The target was a DUF6916 domain-containing protein from Sphingomonadales.

Target sequence: MADLTASDFAEGQHYDVAVGETVLKLVVQRVQPLEQAIRAAGGFRLEFLGPADPILPQAIYPFAGQGETKEIFIVPIGRSDAGTQYEAIFN

Starting nanobody, numbered sequentially along the chain: EVQLVESGGGLVQPGGSLRLSCAASGFTFSNSIMAWFRQAPGKEREFVAESFLGSTASYGASVVGRFTMSRDDSKNTVYLQMNSLRAEDTAVYYCAALDVSSATTEYQYWGQGTLVTVSS

All structures and binding outcomes here were computed, not measured.

Should T56Y be adopted, the prediction said, the target would be held more tightly. The binder's Thr56, in CDR2, had packed only on target Ile77. Tyrosine kept that contact and also reached target Glu87, packing against it and forming a hydrogen bond. Its longer reach and polar tip probably suited this mixed greasy and charged surface. The variant became the current lead.

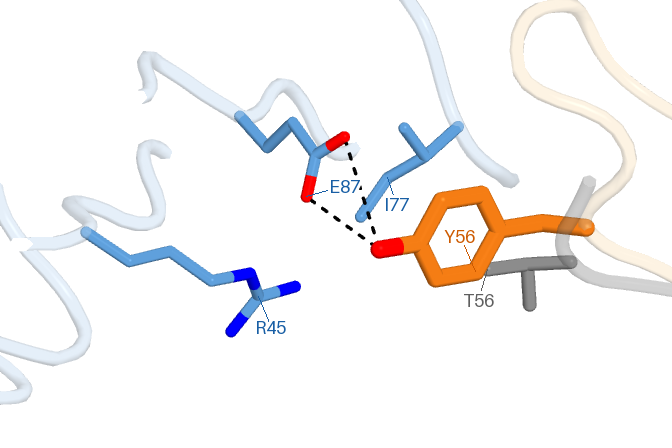
T56Y beside target Arg45, Ile77 and Glu87, with the old side chain gray, the new one orange and target residues blue. Each close-up shows one of several predicted models, with close polar atoms joined by dashes; only those that persist from model to model count as bonds in the text.

When L98Q+S101F was introduced, the predicted complex was far weaker. In the binder's CDR3, Leu98 had only grazed target Arg79, and Ser101 target Pro57. The variant had no reliable pose, and such faint contacts did not explain the loss.

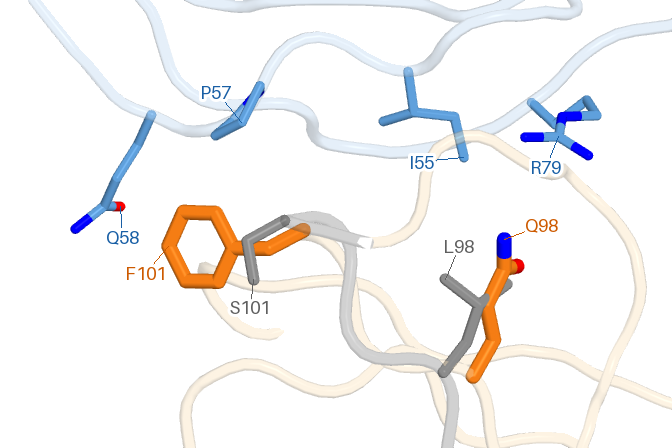
L98Q+S101F with target Ile55, Pro57, Gln58 and Arg79.

Against the current lead, G54S+S101A+T105S was predicted to bind far more weakly. Binder Gly54 and Ser101 had been marginal, but Thr105 in CDR3 had packed on target Asp53 and Ile55, its backbone hydrogen-bonding to target Arg79. Losing threonine's methyl group may have loosened that packing, though with three edits and no dependable pose the cause stayed open.

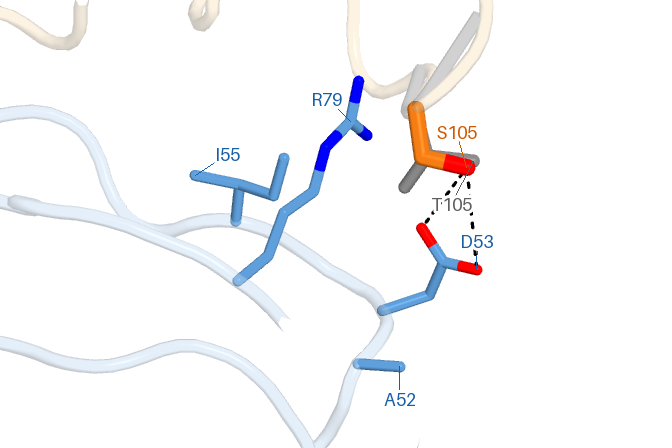
T105S near target Asp53, Ile55 and Arg79.

Binding was assessed for N31I+T105D, and the variant was expected to bind much less strongly. The binder's Asn31, in CDR1, had packed on target Pro57 and hydrogen-bonded to the backbone of target Gln58, a bond isoleucine's side chain cannot make. Aspartate at binder position 105 would also bring negative charge near target Asp53. Either could have hurt, and no convincing pose emerged.

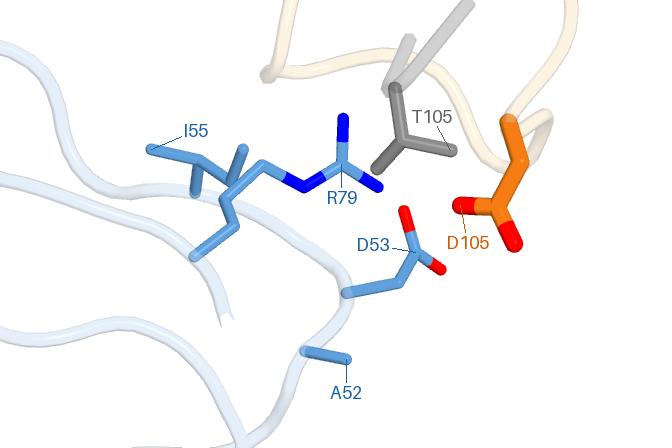
T105D near target Asp53, Ile55 and Arg79.

Were F52L+T104I adopted, the predicted hold on the target would be far weaker. Binder Phe52, in CDR2, had lain across target Ile55, Pro76, Ile77, Gly78 and Arg79, while binder Thr104 had merely brushed that Ile55. Losing the broad ring was the likelier cause, but the variant could not be placed with confidence.

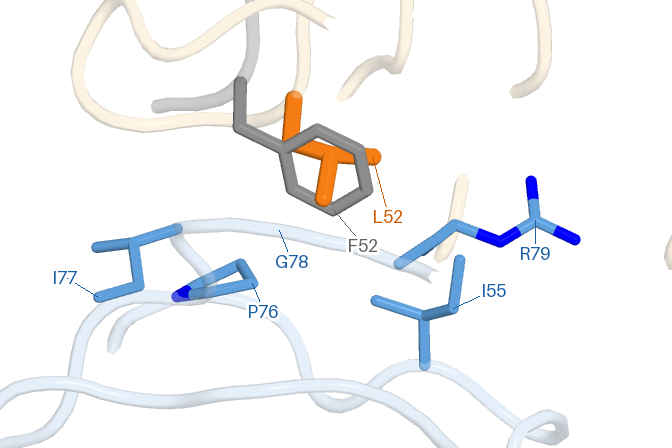
F52L with target Ile55 and Pro76 through Arg79.

With E50D introduced, the modelled complex was weaker. The binder's Glu50, in CDR2, had formed a salt bridge with target Arg79. The nanobody now took a different pose, with its Asp50 packing on and hydrogen-bonding to target His14. Aspartate keeps the charge but is one carbon shorter, so reach apparently mattered.

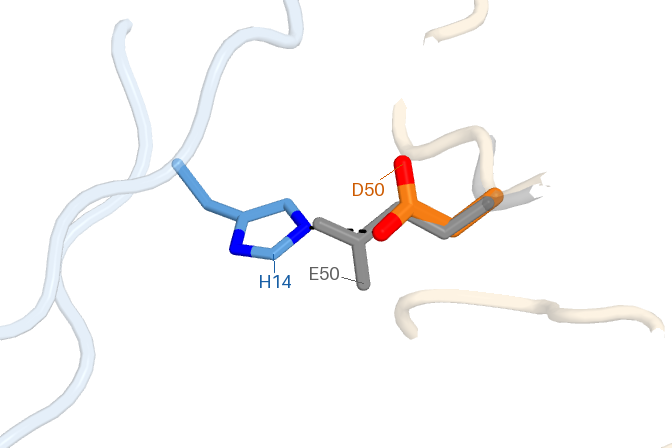
E50D and target His14, with the old binder laid onto the new pose.

Compared with the current lead, F52H+Y107R came out far weaker in predicted binding. Histidine put a smaller, more polar ring in place of binder Phe52. Arginine replaced binder Tyr107, which had lightly touched target Arg79, and might have been repelled there. No reliable pose was found to separate these possibilities.

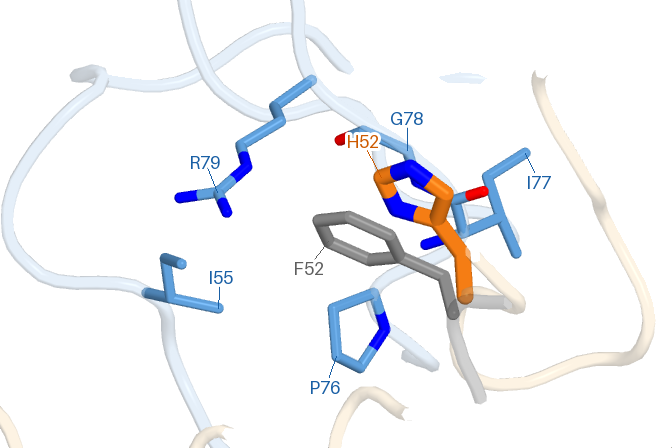
F52H with target Ile55 and Pro76 through Arg79, the variant laid onto the earlier design's pose.

Assessed next, F52M+V100F was predicted to bind much less strongly than the current lead. It exchanged the ring of binder Phe52 for a flexible chain and enlarged binder Val100, which had packed on target Ile55 and Pro57. Lost coverage or crowding could have been responsible, but there was no trustworthy pose to inspect.

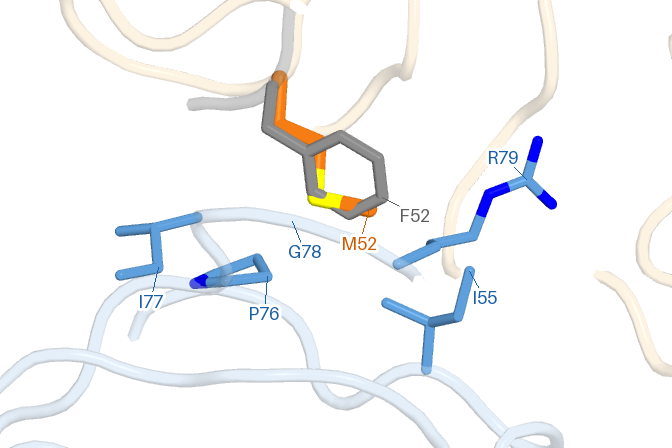
F52M with target Ile55 and Pro76 through Arg79.

Should E50D+F52Y be adopted, the target was expected to be held more weakly. The pose shifted again. Binder Asp50 met target His14 instead of Arg79, and binder Tyr52 packed on target Gly12 and Val27 and hydrogen-bonded to target Gln29. Since E50D alone had also moved the binder, this said little about tyrosine at the original site.

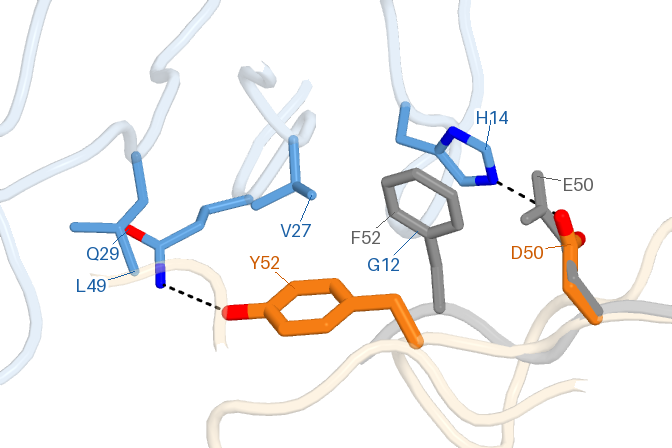
E50D+F52Y with target Gly12, His14, Val27 and Gln29, the old binder laid onto the new pose.

When G54R was introduced, the predicted complex was about as tight as before. The binder's Gly54, in CDR2, had scarcely touched target Val75. Arginine packed on it and formed a salt bridge with target Glu87. The cost of ordering and desolvating a long charged side chain may have offset these contacts. The edit was not kept.

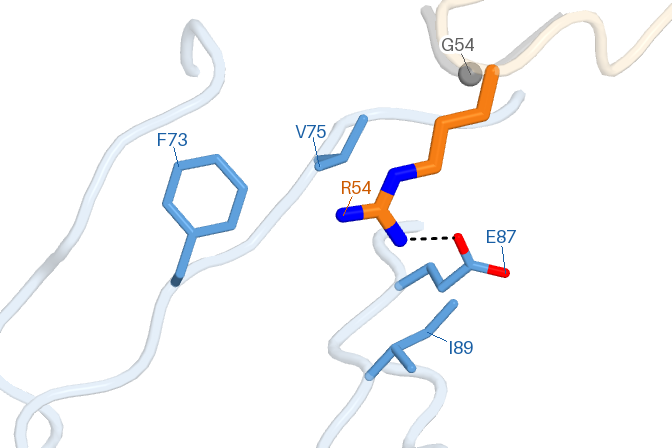
G54R among target Phe73, Val75, Glu87 and Ile89.

Set against the current lead, S30M+S55G+V100P was predicted to bind more tightly. Binder Met30 only skimmed target Gln58, losing the backbone hydrogen bond made by Ser30, while binder Asn31 gained a hydrogen bond to that glutamine. Binder position 55 made no lasting contact before or after. Binder Pro100 packed on target Ile55 and Pro57 as valine had, and may have stiffened CDR3. No edit could be credited alone, and all three passed into the current lead.

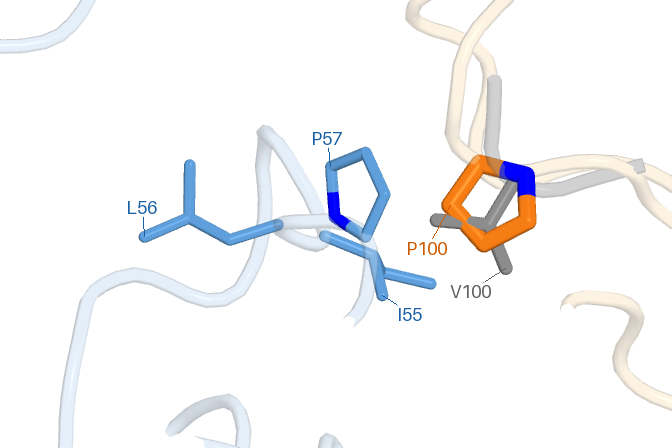
V100P against target Ile55, Leu56 and Pro57.

Binding was then assessed for G54R+S102L, and the variant was predicted to bind more strongly. Binder Arg54 again turned glycine's faint contacts into packing on target Val75 and a salt bridge with target Glu87. Neither serine nor leucine at binder position 102 touched the target steadily. Because G54R had been neutral earlier, the gain might have depended on the intervening edits or on an indirect effect of leucine. This variant became the current lead.

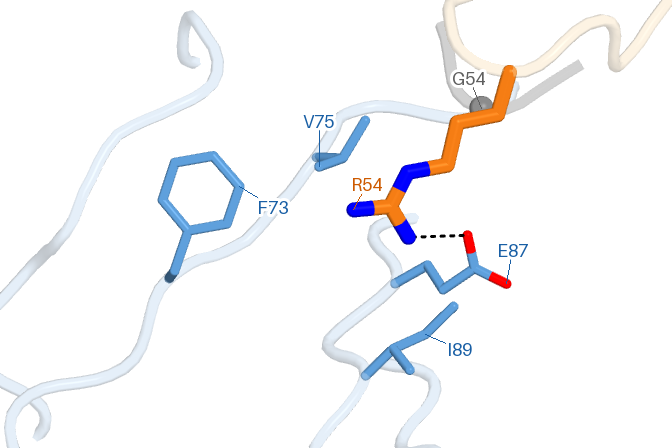
G54R with target Phe73, Val75, Glu87 and Ile89.

If F52M were adopted alone, the modelled grip on the target would be weaker. Binder Met52 still packed along target Pro76 through Arg79 but lost target Ile55. The phenylalanine ring had spanned that strand and the loop bearing Ile55, which a slimmer side chain apparently could not do.

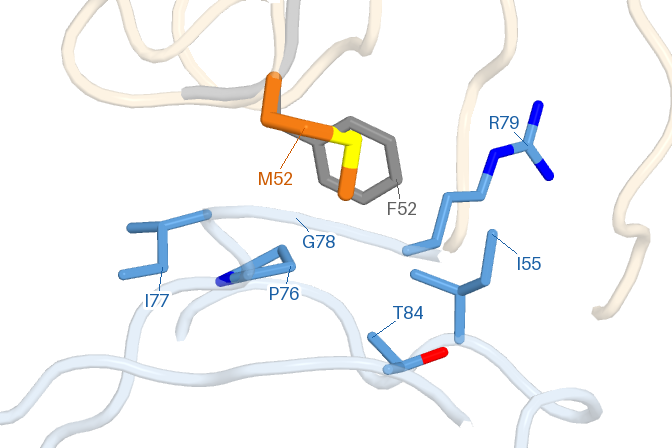
F52M with target Ile55, Pro76 through Arg79, and Thr84.

Once M30K+R54G+Y56E was introduced, the predicted complex was far weaker. Binder Met30 had made little contact, but removing binder Arg54 gave up the salt bridge to target Glu87. Binder Tyr56 had by now been hydrogen-bonding to both target Arg45 and Glu87, and glutamate there would set one acid near another. Repulsion was plausible, though no credible pose was available to show it.

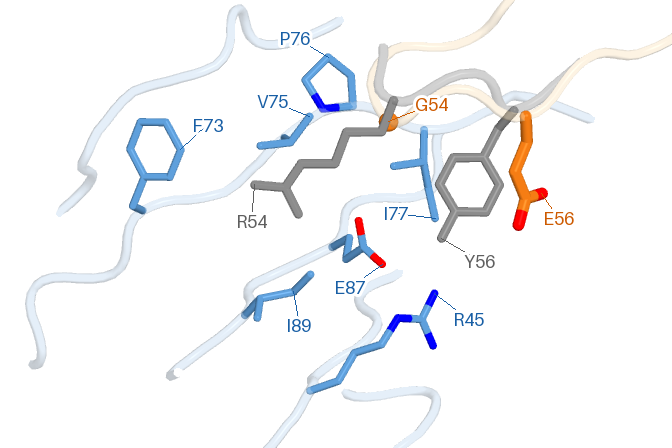
R54G+Y56E with target Arg45, Val75, Ile77 and Glu87, the variant laid onto the earlier design's pose.

Versus the current lead, F52L alone was predicted to bind far more weakly. Binder Leu52 kept target Pro76, Ile77 and Gly78 but lost both Ile55 and Arg79. It covered less than methionine and fared worse, suggesting that this position needed breadth and reach as well as hydrophobicity.

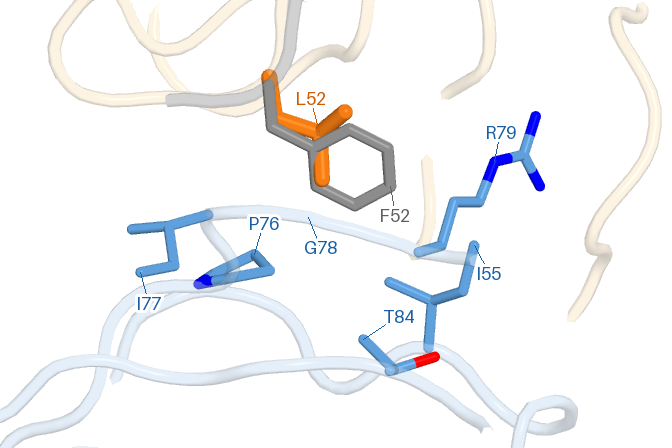
F52L with target Ile55, Pro76 through Arg79, and Thr84.

On assessment, R54G+Y56L+P100V was expected to bind much less strongly than the current lead. Binder Gly54 lost the salt bridge, and binder Leu56 kept only its packing on target Ile77, so neither engaged target Glu87. Binder Val100 packed as proline had. Elsewhere, binder Ile33 and Phe52 lost target Ile55, and binder Leu53 lost its backbone hydrogen bond to target Pro76. Together the edits seemed to loosen the wider interface.

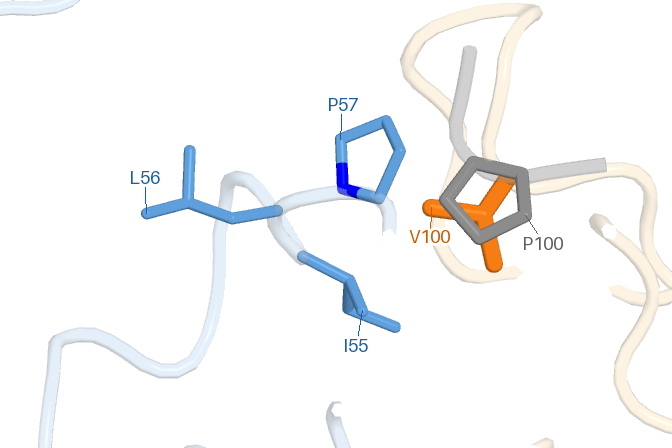
P100V against target Ile55, Leu56 and Pro57.

Should L53V+Y56K be adopted, the predicted hold would be weaker. The binder's Leu53 had packed on target Gln58, Val75 and Pro76, with a backbone-to-backbone hydrogen bond to that proline; the shorter valine kept only Val75. Binder Lys56 just grazed target Ile77 and, despite its positive charge, did not pair with target Glu87. Both losses probably contributed.

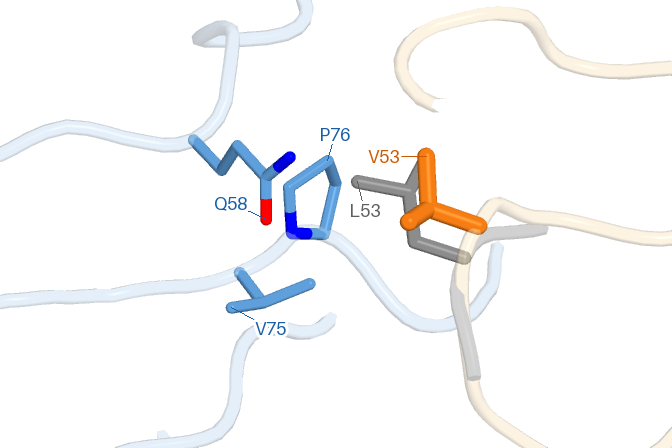
L53V with target Gln58, Val75 and Pro76.

The best design overall carried S30M+G54R+S55G+T56Y+V100P+S102L. It was predicted to bind far better than the starting nanobody, with moderate confidence in the modelled interface.

Final sequence: EVQLVESGGGLVQPGGSLRLSCAASGFTFMNSIMAWFRQAPGKEREFVAESFLRGYASYGASVVGRFTMSRDDSKNTVYLQMNSLRAEDTAVYYCAALDPSLATTEYQYWGQGTLVTVSS

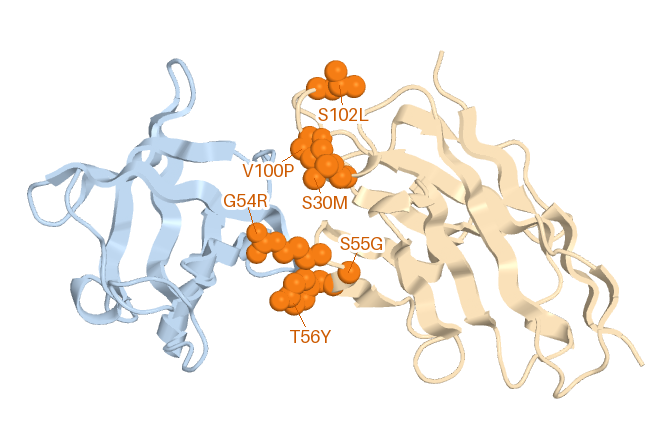
The whole final complex, with the target pale blue, the binder pale orange and side chains that differ from the start shown as orange spheres.

The predictions favored a binder whose CDR2 lay along the target's Val75 to Arg79 strand. That called for a broad, nonpolar ring at binder position 52 that also reached target Ile55, and a glutamate at 50 long enough to pair with target Arg79. Tyrosine at binder position 56 was favored, packing on target Ile77 and hydrogen-bonding to target Arg45 and Glu87. The best design also had binder Leu53 against target Pro76 and binder Arg54 paired with target Glu87, although arginine alone had brought no gain.

Around the target's Asp53 to Gln58 loop, the favored design used compact side chains for packing, namely binder Ile33, Pro100 and Thr105, with binder Asn31 supplying a hydrogen bond. None of these was tested singly. The predictions argued most clearly against shortening binder Glu50 or replacing binder Phe52 with leucine or methionine. Combinations that replaced binder Tyr56 or Thr105 were also disfavored.